Interviewer: The target is the flagellar protein FliT from Pseudomonadota.

Target sequence: MLDNAIQEAARLASSLRSIDQSASHSAEAVRDTLQSWPDDNALLACAATLEAISDSLPAGTLAGLVRIRLARLQGIVNALIDTDTMPPAA

Starting minibinder: SPAKEELIKNLTELIALLEKLLAAPEVVIDEEDAQRIYNGTKSYDPKAAEVFLSLYEDMKDDDDASYYFRQIAEAVLASAKNAKAKAEAQ

Designer: All structures here are computed, and every effect on binding is a prediction that no experiment has checked.

Interviewer: With the starting design as the reference, what does K47I/D62E do?

Designer: This mutant is predicted to diminish binding. Lys47, on the binder's third helix, rests against the target's Ser18 and Leu62, and the shorter isoleucine reaches only Leu62. At binder loop position 62, glutamate keeps aspartate's salt bridge to target Arg72. The missing Ser18 contact may be the cost, but neither swap appears alone.

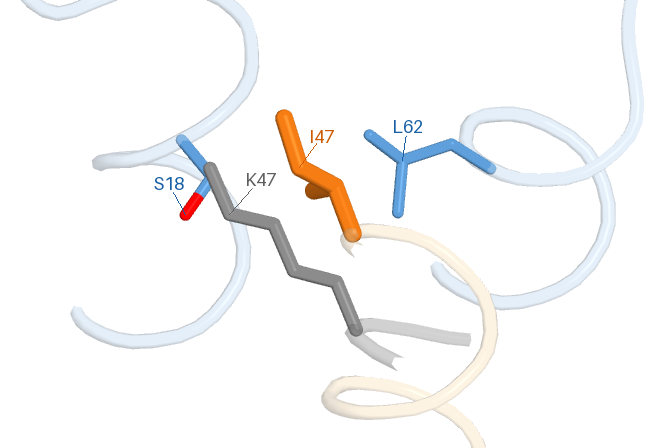
K47I beside target Ser18 and Leu62, with the old side chain in gray, the new one in orange and target residues in blue. Here and below, any dashes link polar atoms that lie close in one sampled model; the description keeps to bonds found in a majority of the models.

Interviewer: What about Q71I, on the fourth helix?

Designer: It is expected to hurt. The binder's Gln71 lies against target Ile68, and so does the isoleucine replacing it. Pairing hydrophobic side chains sounds attractive, and the contacts don't explain why it fares worse.

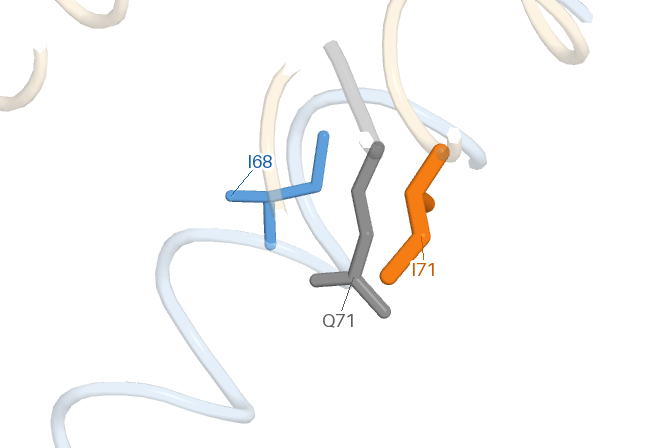
Q71I with the target's Ile68.

Interviewer: How does F52W fare, on the third helix?

Designer: That is a predicted loss. Phenylalanine and tryptophan both only graze target Leu65, so the larger ring adds no real contact. It might fit less comfortably within the binder, though the interface offers no explanation.

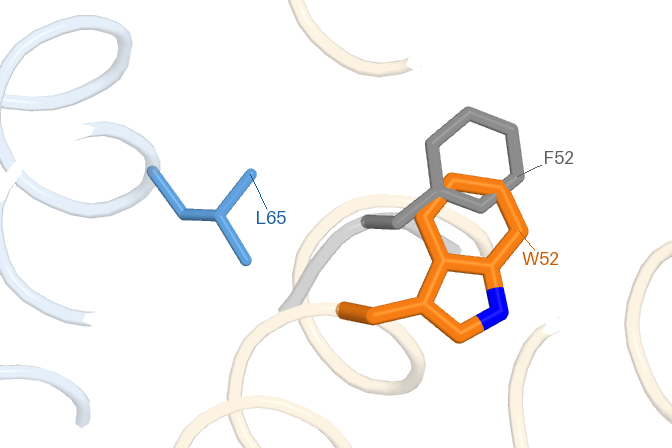
F52W near target Leu65.

Interviewer: And L55I, a turn along that helix?

Designer: The swap is predicted to diminish binding. The binder's Leu55 sits against target Leu65 and Arg69, whereas isoleucine keeps only Leu65. Nearby, binder Val51 also loses touch with Leu65. Isoleucine is the same size as leucine but branches closer to the backbone, which suggests that shape matters here.

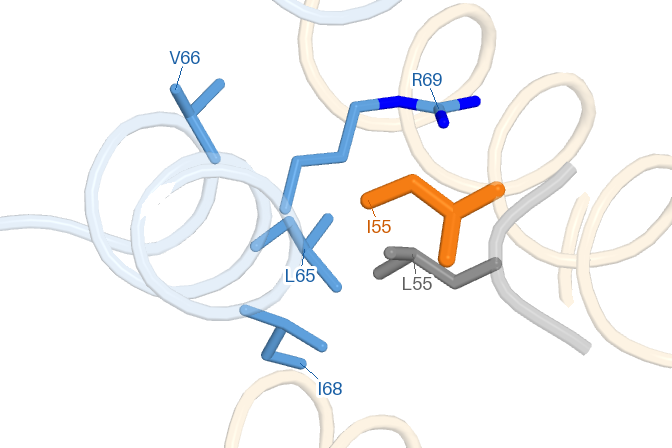
L55I among target Leu65, Val66, Ile68 and Arg69.

Interviewer: What happens with A75V, on the fourth helix?

Designer: It is predicted to boost binding. The binder's Ala75 hardly reaches target Thr61 and Leu65, while valine settles against both and against Gly64. Glycine has no side chain, so it probably leaves a hollow in the target helix that valine's methyl groups can fill. This mutant becomes the reference.

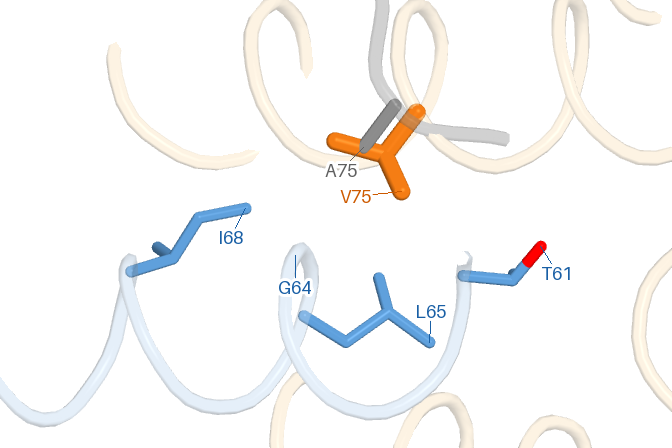
A75V with target Thr61, Gly64, Leu65 and Ile68.

Interviewer: How does K47A/D58E compare with that?

Designer: It brings a large predicted loss. On the third helix, alanine at 47 keeps target Leu62 but gives up Ser18. Glutamate at 58 retains aspartate's packing against target Arg11 and its salt bridges to Arg11 and Arg69, but puts its negative charge near the target's Glu8. Binder Val75 also loses contact with target Thr61. Repulsion and reduced packing could both contribute, and their shares can't be separated.

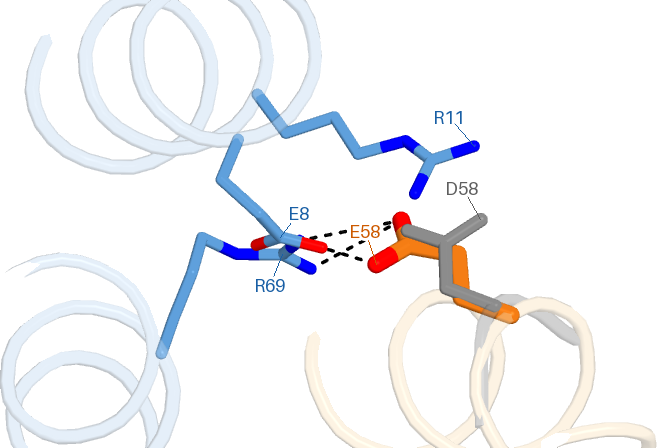
D58E with target Glu8, Arg11 and Arg69.

Interviewer: What does M59Y do?

Designer: This swap is expected to help. Met59, on the binder's third helix, leans on target Arg72. Tyrosine preserves that contact, and also lies against target Glu8 and hydrogen bonds to it. Elsewhere, binder Tyr68 gains a hydrogen bond to Arg72. A broad ring with a polar tip seems well suited to these charged neighbors. Tyr59 joins Val75 in the reference.

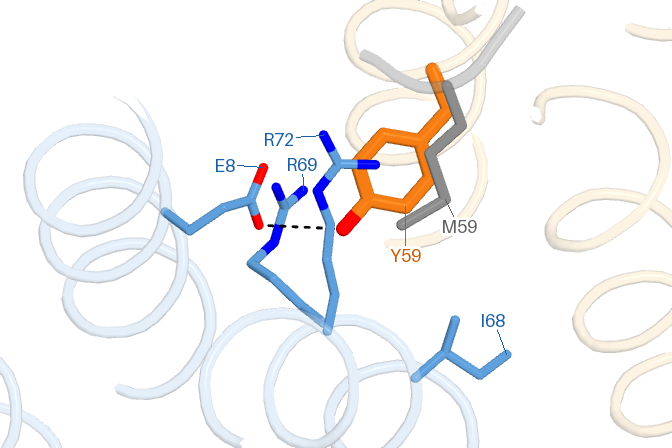
M59Y amid target Glu8, Ile68, Arg69 and Arg72.

Interviewer: And D45P, in the loop before the third helix?

Designer: The prediction is a loss. The binder's Asp45 only brushes target Thr61, and proline makes no lasting contact with the target. So small a change in contact explains little, though proline's rigid backbone may suit the loop poorly.

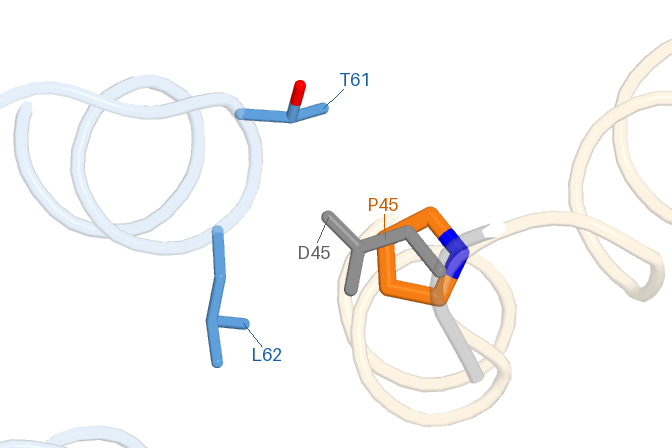
D45P near target Thr61 and Leu62.

Interviewer: What comes of S79G, on the fourth helix?

Designer: A predicted gain. The binder's Ser79 touches target Thr61 and hydrogen bonds to it, while glycine scarcely reaches it. However, Tyr44 on the binder's second helix now takes up both roles with Thr61, and binder Ala48 meets target Leu62. Glycine usually costs a helix some stability, but removing the side chain may let its neighbors fit better. The reference takes on Gly79.

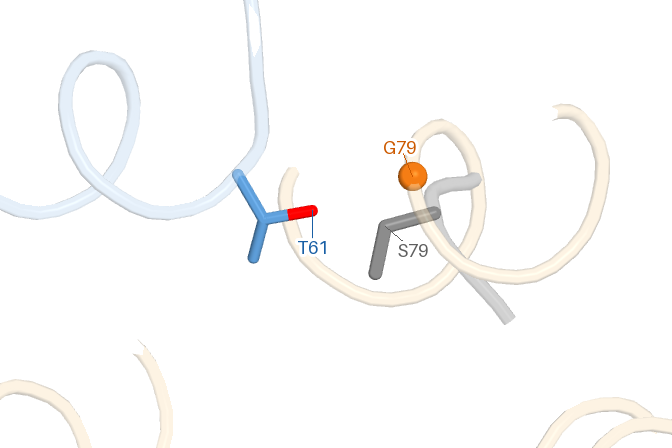
S79G beside target Thr61.

Interviewer: What is the result for D58Y?

Designer: It is expected to hurt. Tyrosine still rests against target Arg11, but it is uncharged, so the salt bridges from binder Asp58 to Arg11 and Arg69 vanish. Binder Tyr59 also loses its hydrogen bond to target Glu8. These arginines appear to favor a negative partner over an aromatic one.

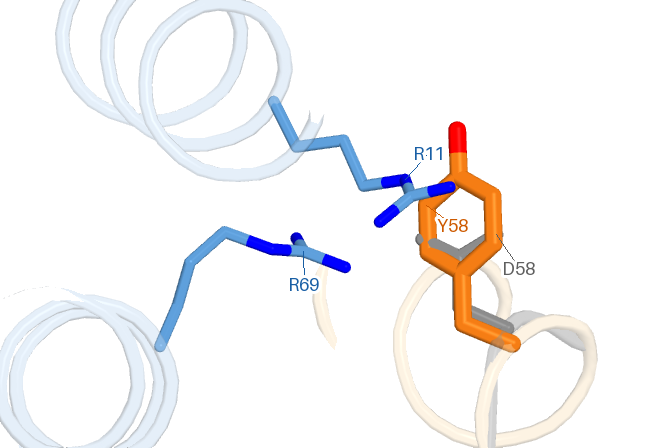
D58Y with target Arg11 and Arg69.

Interviewer: How about D45M/L55K?

Designer: That mutant is predicted to diminish binding greatly, and the binder adopts a different pose. Its residue 45 goes from skimming target Thr61 and Leu62 to lying against Asp82. Its residue 55 leaves target Leu65 and Arg69, touching Ala71 and hydrogen bonding to Gln74 instead. Lysine is plausibly unwelcome between a leucine and a positive arginine, but the methionine may share the blame.

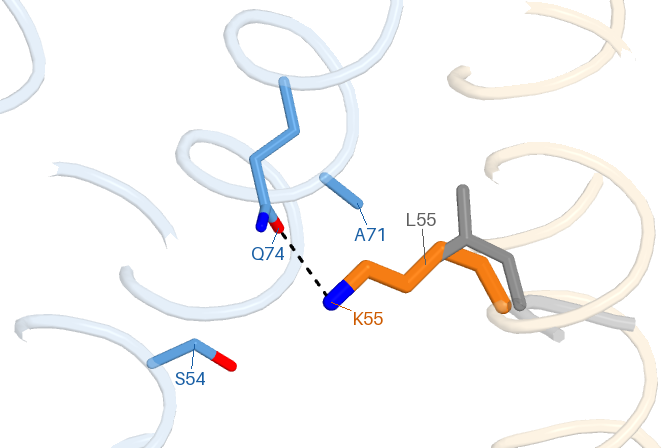
L55K, with the old binder laid onto the new pose, and target Ser54, Ala71 and Gln74.

Interviewer: Where does V51A/D62L land?

Designer: It is predicted to boost binding. On the third helix, alanine at 51 keeps target Leu65 but loses valine's contact with target Leu62. In the binder's loop, leucine at 62 gives up the salt bridge to target Arg72 and hardly meets it. Binder Tyr44 stops packing against target Thr61, binder Ile72 parts from target Leu65, and binder Tyr68 loses its hydrogen bond to Arg72. These losses don't account for the gain, and neither swap can be credited alone. Both pass into the reference.

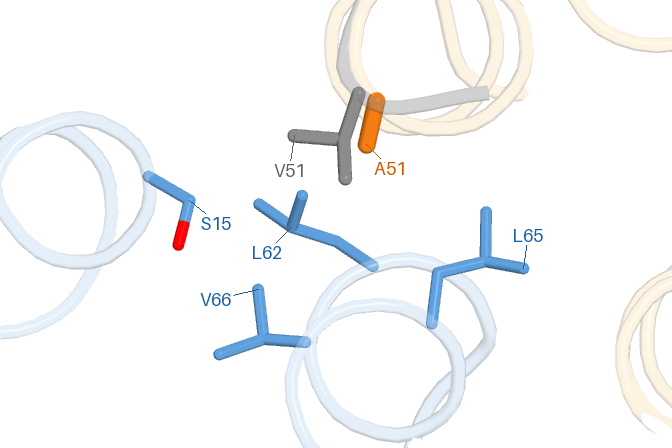
V51A with target Ser15, Leu62, Leu65 and Val66.

Interviewer: What does S54D do, on the third helix?

Designer: Predicted binding stays about the same. The binder's Ser54 hydrogen bonds to target Arg69. Aspartate could in principle form a salt bridge, yet it makes only glancing contact. Binder Tyr44 regains its packing against target Thr61, which may compensate. The reference keeps serine.

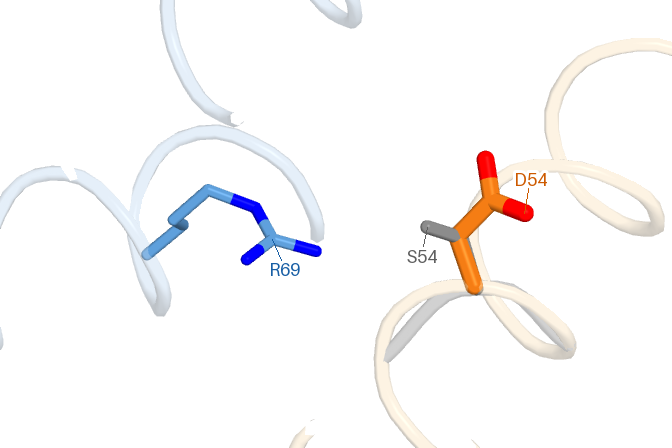
S54D beside target Arg69.

Interviewer: And V28K/Y44F?

Designer: No appreciable change is expected. Binder loop position 28 has no persistent target contact as either valine or lysine. Phenylalanine at 44 lacks tyrosine's hydroxyl, so it loses the hydrogen bond to target Thr61 and just skims that residue. Neither swap is kept.

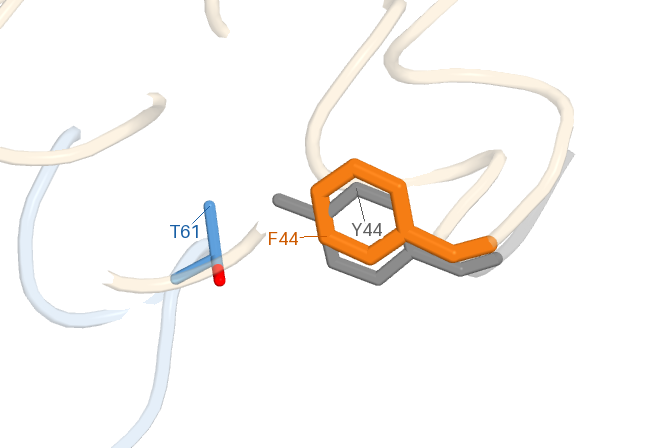
Y44F, from V28K/Y44F, with target Thr61.

Interviewer: What about E32D/Y44F?

Designer: This too leaves predicted binding roughly level. Position 32, on the binder's second helix, doesn't consistently engage the target with either acid, and binder Phe44 again lacks the bond to target Thr61. The same result with different companion swaps suggests that this bond is dispensable. The reference stands.

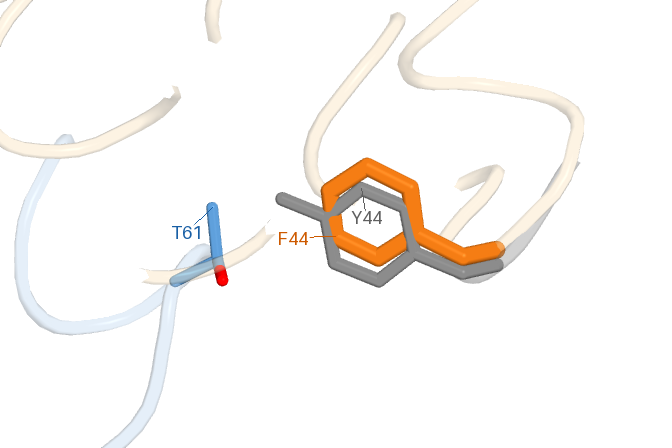
Y44F, from E32D/Y44F, with target Thr61.

Interviewer: How does Y59W compare?

Designer: It is expected neither to help nor to hurt. Like tyrosine, tryptophan hydrogen bonds to target Glu8 and lies against Glu8 and Arg72, and it also reaches Ile68 and Arg69. Binder Tyr44, Ile72 and Val75 gain contact with target Thr61, Leu65 and Ile68, respectively. Perhaps either ring supplies what matters here, since the extra contact brings no evident benefit. Tyrosine stays.

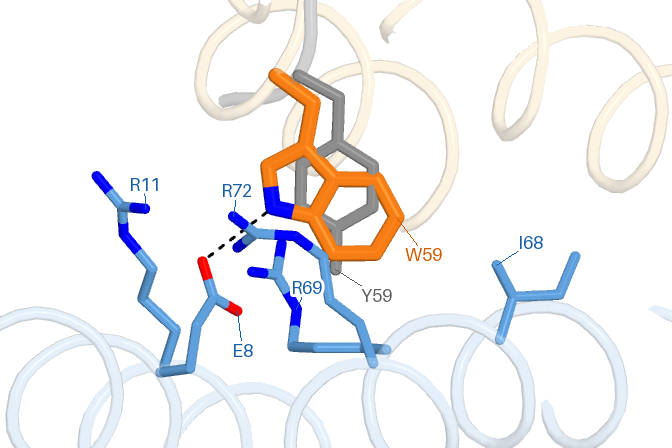
Y59W among target Glu8, Arg11, Ile68, Arg69 and Arg72.

Interviewer: What happens with A51M?

Designer: Binding is predicted to be essentially unchanged. The binder's Ala51 touches only target Leu65, while methionine spreads across Ser15, Leu62, Leu65 and Val66. Binder Tyr44 and Ile72 also regain packing against target Thr61 and Leu65, respectively. The cost of ordering a flexible side chain might offset this, though that is conjecture. The reference retains alanine.

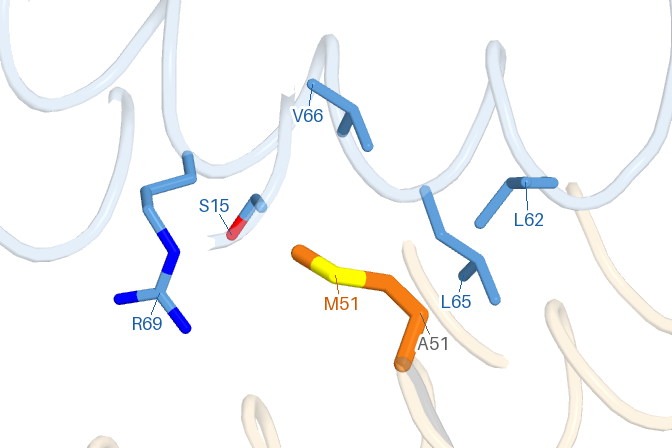
A51M with target Ser15, Leu62, Leu65, Val66 and Arg69.

Interviewer: Which design comes out best overall?

Designer: The one carrying V51A/M59Y/D62L/A75V/S79G. It shows a large predicted gain over the start, and its interface is modeled with confidence.

Its sequence: SPAKEELIKNLTELIALLEKLLAAPEVVIDEEDAQRIYNGTKSYDPKAAEAFLSLYEDYKDLDDASYYFRQIAEVVLAGAKNAKAKAEAQ

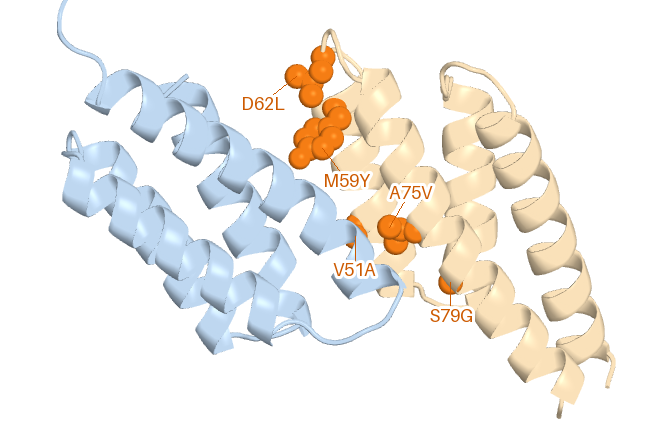
The whole final complex, with the target in pale blue, the binder in pale orange and the side chains that differ from the start as orange spheres.

Interviewer: What does this target want from a binder?

Designer: The predictions favor a binder whose third and fourth helices cover the target's Thr61, Leu62, Gly64, Leu65 and Ile68 with closely fitting, mostly nonpolar side chains. That means leucine at binder position 55 and valine at 75, supported by Ala48, Ile72 and Val76. Glycine does better than serine at 79, while 51 accepts alanine or methionine.

For the charged patch alongside, they favor aspartate at binder position 58, facing target Arg11 and Arg69, and an aromatic hydrogen bond donor at 59, between target Glu8 and Arg72. The salt bridge from binder position 62 and the hydrogen bonds from 44 and 54 appear optional.

They disfavor isoleucine at binder positions 55 and 71, tyrosine at 58, tryptophan at 52 and proline at 45. Lysine at 55, glutamate at 58 and shortening Lys47 also look risky, though that evidence comes only from paired swaps. Covering more of the target does not by itself boost predicted binding.